# Nanobody design against an actinomycete SnoaL-like protein

The site on this SnoaL-like domain-containing protein from Actinomycetes posed a problem of mixed chemistry. Its helices and loops set a tryptophan and prolines among polar side chains and backbone groups, so a binder had to cover nonpolar surface without stranding hydrogen-bonding partners.

Target sequence: MDERGARAIVEEMLRRQQAGDDTFLDELVAVDMVNHAAGPQGRSGLAWILRTIDHDLGPVTLGQHHLIGNGDTVAQHLTLHGTHRESTMPLLADVPPSGRPTSWTFIHIWRVADEIIVEHWACRDDMGLLEQVRG

Starting nanobody: QVQLVESGGGLVQPGGSLRLSCAASGIDFEMSRAGWYRQAPGKQRELVARSYGDWGTYYADSVKGRFTISRDNDKSTVYLQMNSLKPEDTAVYYCNILVFPDGSSDADDSWGQGTQVTVSS

Folding the sequences together gives this model.
């Protein structure tokens, strides 16, 4: 997979996410996607993560800042905007729902093979989120 | 329809142990988040422990090292083993199970009716 193709897959995933179109899970994410970040494995694990975020912080909007490709691997720098309405995710487990607006910045790294996302890493500004909701 | 059956509460002396059980029906238990909250008189309900399936658990600082959450997927049951109980652990304990219905970001958030735990000499 060349860089243009890999970036196009990640951009299409983002477009569907922003549209509320969850078909990207079945069509763009491998059933056995390997997740190196916190959370469960596979397509179902990614679905769990995304639904948890939407439940606790939704409705969410995503602002992409950079999308940087190298071969089959794409780094996606984005900020998730939401409202802290629930605290079911591990990170927020000891923080009562605050009702505060949130901005939570990530760098995801995605590996794409044969137009399918097969691998995921992430770095997250968790301390920034916690400072906003404890604040 | 999710239904939760809690058991295992009671009266115990300081230093004693209790095991709470919460049997669930009507859900895909393996993908659920199952946990225990407690509420002492005049206090807000607080999360005590939560199981995120095979990949994680959460414990409140006040119970780390003393309480252990576990699950039996074959019985769709979550347990809370409470050791070295203190008077401060006195509360009504509630089972909470959260699942996301297929294709939805709206969670089914189910609560038990509560079981009393009293730690007193």
């Amino acid at each position: 997979m060349d860089e243009r193709g890999a970036r196009a897959i990640v951009e299409e995933m983002l477009r569907r996410q922003q549209a509320g179109d969850d078909t990207f899970l079945d069509e763009l994410v491998a059933v056995d996607m390997v997740n190196h970040a916190a959370g469960p494995q596979g397509r179902s694990g990614l679905a769990w993560i995304l639904r948890t975020i939407d439940h606790d912080l939704g409705p969410v909007t995503l602002g992409q800042h950079h999308l940087i490709g190298n071969g089959d691997t794409v780094a996606q720098h984005l900020t998730l905007h939401g409202t802290h309405r629930e605290s079911t995710m591990p990170l927020l487990a000891d923080v009562p729902p605050s009702g505060r607006p949130t901005s939570w910045t990530f760098i995801h790294i995605w590996r794409v093979a044969d137009e399918i996302i097969v691998e995921h890493w992430a770095c997250r500004d968790d301390m920034g989120l916690l400072e906003q909701v404890r604040g | 329809q999710v239904q939760l059956v809690e058991s295992g509460g009671g009266l115990v002396q300081p230093g004693g142990s209790l095991r709470l059980s919460c049997a669930a029906s009507g859900i895909d238990f393996e993908m659920s988040r199952a946990g225990w909250y407690r509420q002492a008189p005049g206090k807000q309900r607080e999360l005590v422990a939560r199981s995120y399936g095979d990949w994680g658990t959460y414990y409140a600082d006040s119970v780390k090292g003393r309480f252990t959450i576990s699950r039996d997927n074959d019985k769709s049951t979550v347990y809370l083993q409470m050791n070295s109980l203190k008077p401060e652990d006195t509360a009504v304990y509630y089972c909470n199970i959260l699942v996301f219905p297929d294709g939805s970001s709206d969670a089914d958030d189910s609560w038990g009716q509560g079981t009393q735990v009293t730690v007193s000499s």

All structures and outcomes here were computed, and none was checked by experiment. Numbering runs sequentially along each chain, without an antibody scheme. Each trial made replacements in the incumbent, the best design so far.

At the start, the binder's CDR1 lay against target W48 and T52. CDR2 reached target G39, P40, W48 and the stretch from T88 to A93, while CDR3 met T88 and the helix around R51 and H55.

## Trial 1: R33G and Y52F

The takeaway for R33G in CDR1 with Y52F in CDR2 was that predicted binding deteriorated sharply. Binder R33 had touched target W48 and hydrogen-bonded to T52 and T88. Binder Y52 had rested against target W48 and P90 and bonded to the T88 backbone. Neither new side chain could form such bonds, and no reliable pose emerged.

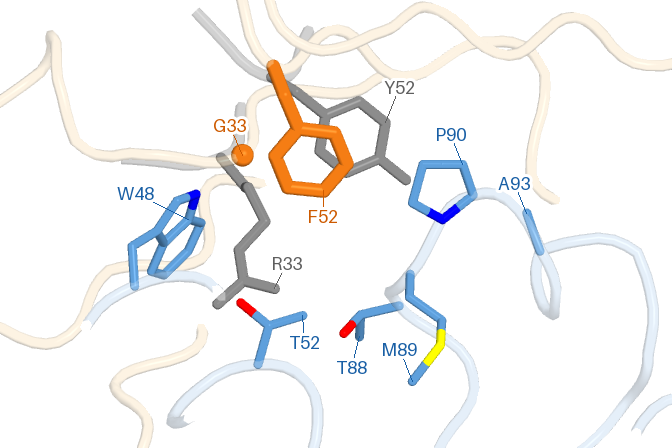
Y52F and R33G near target W48, T52, T88 and P90, with old side chains gray, new ones orange and target residues blue. Here and below, any dashes link polar atoms that lie close in one sampled model; the text goes by what most predictions agree on, which may be fewer bonds.

## Trial 2: Y52F and S104P

For the variant pairing Y52F with S104P in CDR3, the computed strength of binding shrank greatly. Binder S104 had only grazed target R51, although proline could have constrained its loop. The variant had no dependable placement, and the two effects could not be separated.

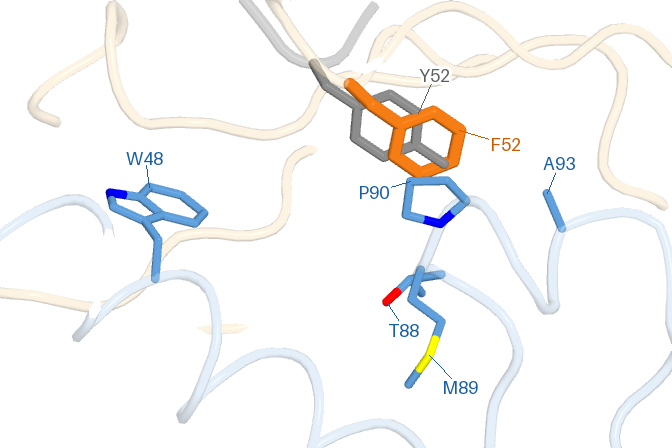
Y52F beside target W48, T88, M89 and P90.

## Trial 3: Y52F

The predicted affinity of Y52F alone came out behind the incumbent's, again with an uncertain pose. Phenylalanine kept the ring and lacked only the hydroxyl, suggesting that the hydrogen bond to the target's T88 backbone helped anchor the binder.

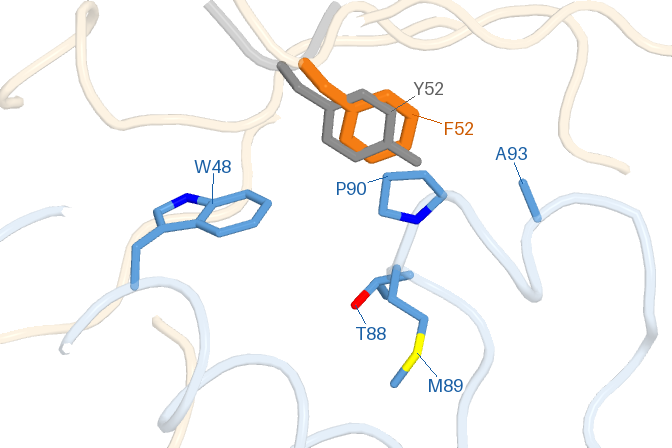
Y52F with target W48, T88, P90 and A93.

## Trial 4: Y58H and S104D

With Y58H in CDR2 and S104D, binding was expected to be comparable. Binder H58 kept tyrosine's contact with target A93 and added a hydrogen bond to D94, while binder D104 still only brushed target R51. Binder R50 gained a bond to the target's S87 backbone, but binder D61 came near the like-charged target D94 and binder A107 left target H55. These changes may have cancelled, and the starting design remained the incumbent.

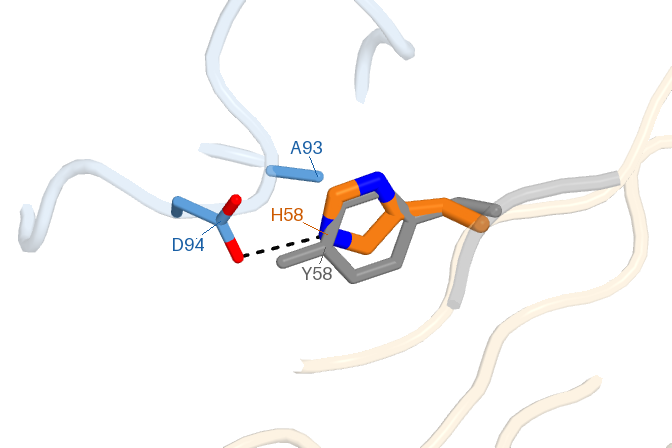
Y58H beside target A93 and D94.

## Trial 5: E30K and R50S

For the binder carrying E30K in CDR1 and R50S in CDR2, modelled association was favored over the incumbent's. Position 30 made no lasting target contact with either charge, and serine gave up R50's hydrogen bond to the target's T88 backbone. Binder R33 shifted from target T52 toward T88, while binder M31 and L98 gained contact with target S44 and H55, respectively. The contacts did not clearly explain the gain or credit either replacement. Both were carried forward.

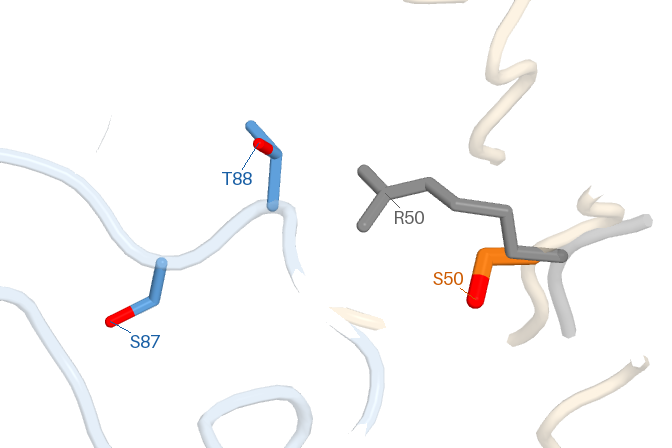
R50S near target S87 and T88.

## Trial 6: R33V

R33V on its own weakened predicted binding. Valine still touched target W48 and T88 but could not reproduce arginine's hydrogen bond to the T88 backbone. Binder M31 gained a backbone bond to target W48 but left S44, and binder D109 lost its bond to target H55. With serine at binder position 50, the T88 region may have been short of polar partners.

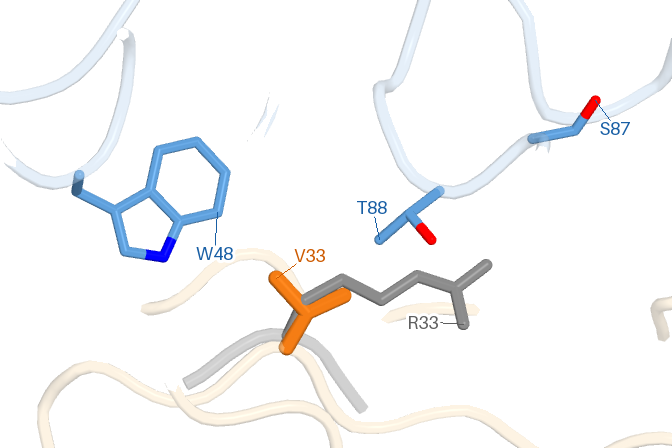
R33V among target W48, S87 and T88.

## Trial 7: R33S and Y58W

With R33S and Y58W, the computed strength of binding fell steeply, and no trustworthy pose was found. Serine was probably too short to take over arginine's contacts with target W48 and T88. Tryptophan also added bulk where binder Y58 had met target A93 and D94, so either could have contributed.

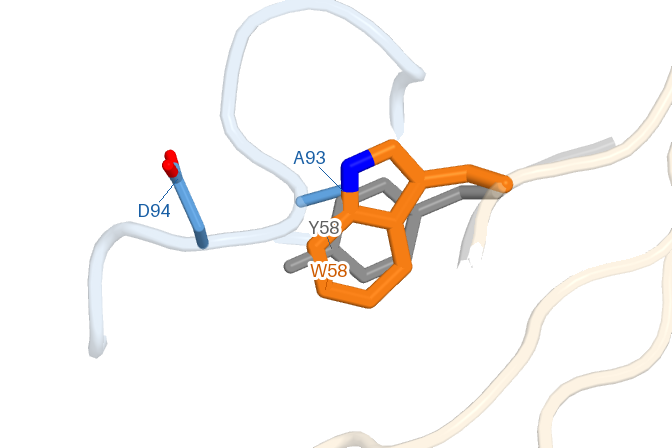
Y58W near target A93 and D94, with the variant laid onto the earlier design's pose.

## Trial 8: M31P

The predicted affinity of M31P, in CDR1, trailed the incumbent's. Methionine had lain against target S44 and W48, whereas proline made no persistent contact. Binder S32 gained a backbone hydrogen bond to target W48, but binder R33 lost touch with that ring. A short, rigid residue seemingly left this tryptophan less well covered.

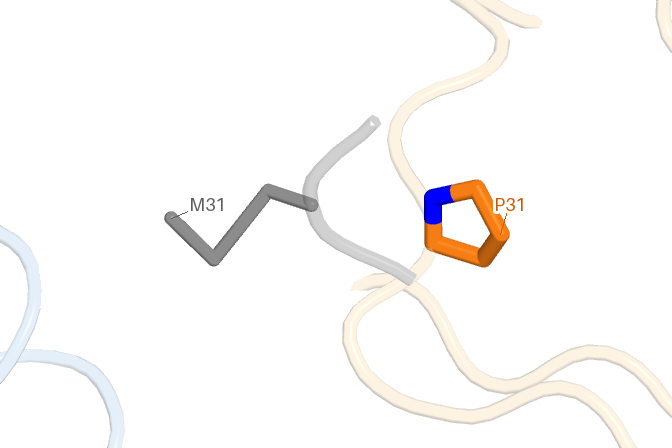
M31P with the old binder laid onto the new pose and no target residue close enough to be drawn.

## Trial 9: S105P

With S105P in CDR3, binding was expected to be better. Serine had scarcely reached target R51, whereas proline settled against it, and binder L98 gained contact with target W48. Proline may have offered nonpolar surface to the arginine's hydrocarbon stem while steadying the loop. S105P joined the incumbent.

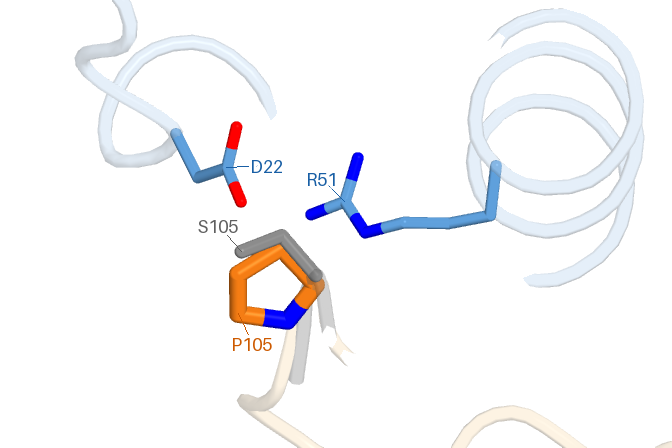
S105P with target D22 and R51.

## Trial 10: R33V and P101L

For the binder carrying R33V and the CDR3 replacement P101L, modelled association was strongly disfavored, with no credible pose. Binder R33 had contacted target W48 and T88. Binder P101 had no regular partner, though it may have shaped the loop. Its share of the loss was unclear.

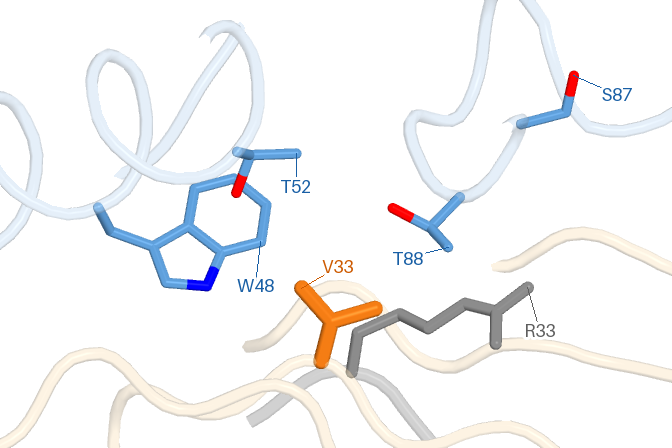
R33V near target W48, T52, S87 and T88.

## Trial 11: Y52Q and P105L

The takeaway for Y52Q with P105L was a large drop in predicted binding. The variant could not be placed reliably. Glutamine could still hydrogen-bond but lacked the ring that had lain against target M89 and P90, while leucine replaced the rigid proline beside target R51. Neither effect was isolated.

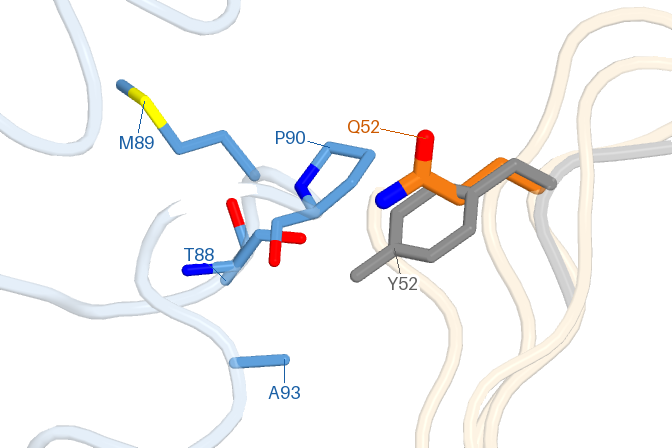
Y52Q near target T88, M89 and P90, with the variant laid onto the earlier design's pose.

## Trial 12: Y58F and L98M

For the variant with Y58F and the CDR3 replacement L98M, the computed strength of binding declined. Binder F58 preserved the contacts with target A93 and D94. Leucine had bridged target W48, H55 and T88, but methionine retained only T88. This hinted that the branched side chain fitted better, although L98M was not tested alone.

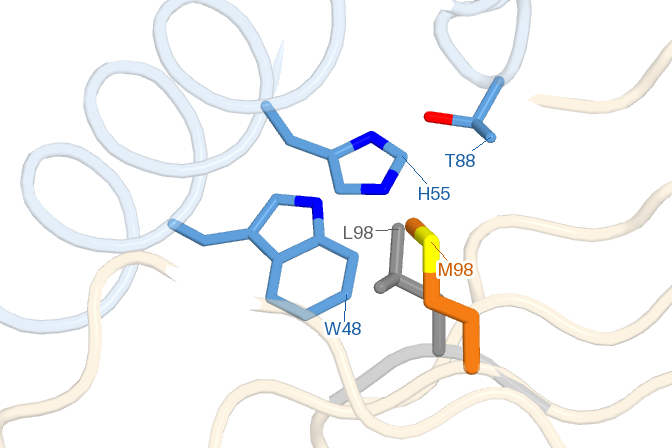
L98M among target W48, H55 and T88.

## Trial 13: R33V

The predicted affinity of R33V, now in an incumbent containing P105, came out far behind. Arginine had contacted target W48 and T88, and the valine variant found no convincing pose. As in trial 6, binder position 50 held serine, leaving neither position with a long polar side chain to reach the T88 loop.

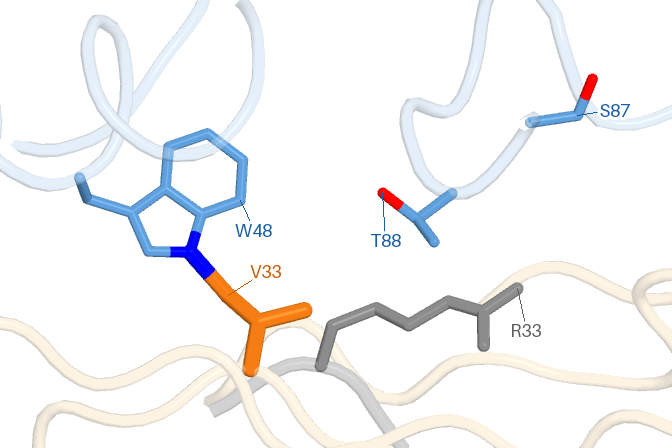
R33V beside target W48, S87 and T88.

## Trial 14: S32G and F100Y

With S32G in CDR1 and F100Y in CDR3, binding was expected to be much poorer, and the pose was unresolved. Binder S32 had only skimmed target W48, but binder F100 had nestled among target W48, R51, T52 and H55. An added hydroxyl could have crowded that space, or glycine could have loosened CDR1.

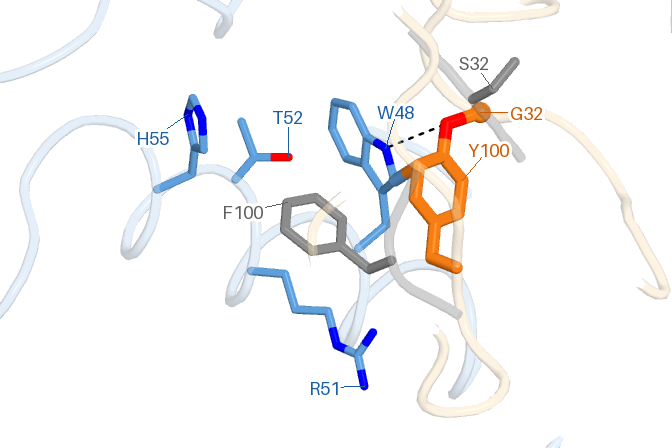
F100Y and S32G with target W48, R51, T52 and H55.

## Trial 15: R33V and S50R

For the binder carrying R33V and S50R, modelled association was favored over the incumbent's. Binder V33 kept the contacts with target W48 and T88. Where serine had made no stable contact, the restored R50 lay against target T88 and hydrogen-bonded to the S87 and T88 backbone.

Binder Y52 gained contact with target W48 as binder L98 lost it, and the backbones of binder M31 and S104 bonded to target W48 and R51, respectively. Valine apparently became acceptable once R50 served the loop, although S50R was not tested alone. Both replacements were kept.

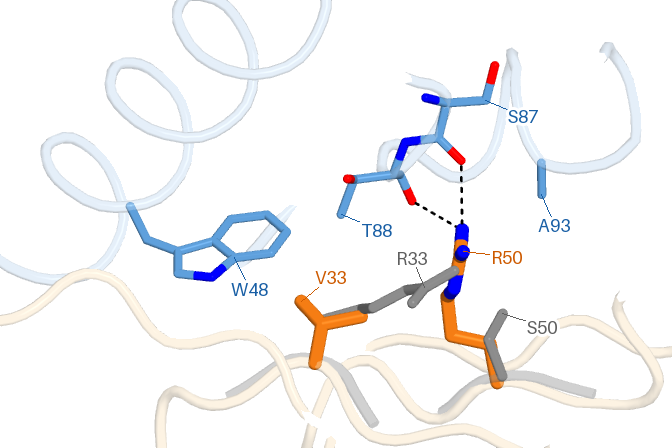
R33V and S50R near target W48, S87, T88 and A93.

## Trial 16: Y52F and P105I

Y52F with P105I made predicted binding deteriorate sharply and left no reliable pose. Binder Y52 had contacted target W48, T88, M89 and P90 and bonded to the T88 backbone, whereas binder P105 by then only brushed target R51. The missing hydroxyl was a plausible cause, given trial 3, but a looser CDR3 could have contributed.

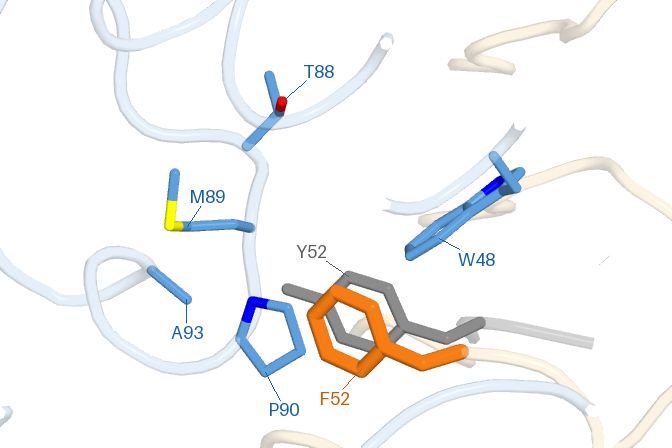
Y52F among target W48, T88, M89 and P90.

## What the target wants from a binder

The best design came from trial 15 and differed from the start by E30K, R33V and S105P. Its modelled interface was confident, and its predicted binding was far better than the starting design's.

Final nanobody: QVQLVESGGGLVQPGGSLRLSCAASGIDFKMSVAGWYRQAPGKQRELVARSYGDWGTYYADSVKGRFTISRDNDKSTVYLQMNSLKPEDTAVYYCNILVFPDGSPDADDSWGQGTQVTVSS

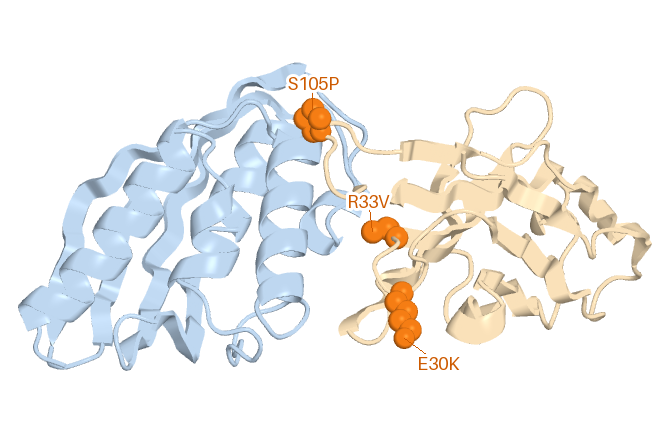
The final complex, with the target pale blue, the binder pale orange and side chains differing from the start as orange spheres.

The predictions favored hydrogen-bond donors for the target's S87 and T88 backbone, supplied by binder R50 and Y52, and largely nonpolar cover for target W48 from binder M31, V33, Y52, W55 and F100. Branched L98 and aromatic F100 met the helix at target H55, and proline was preferred to serine at binder position 105. At the edge, binder L47 and Y58 met target A93, and histidine appeared tolerable at 58 alongside S104D.

The predictions argued against removing the binder's Y52 hydroxyl, placing proline at 31, or leaving both 33 and 50 without arginine. Valine at 33 was favored only with arginine at 50.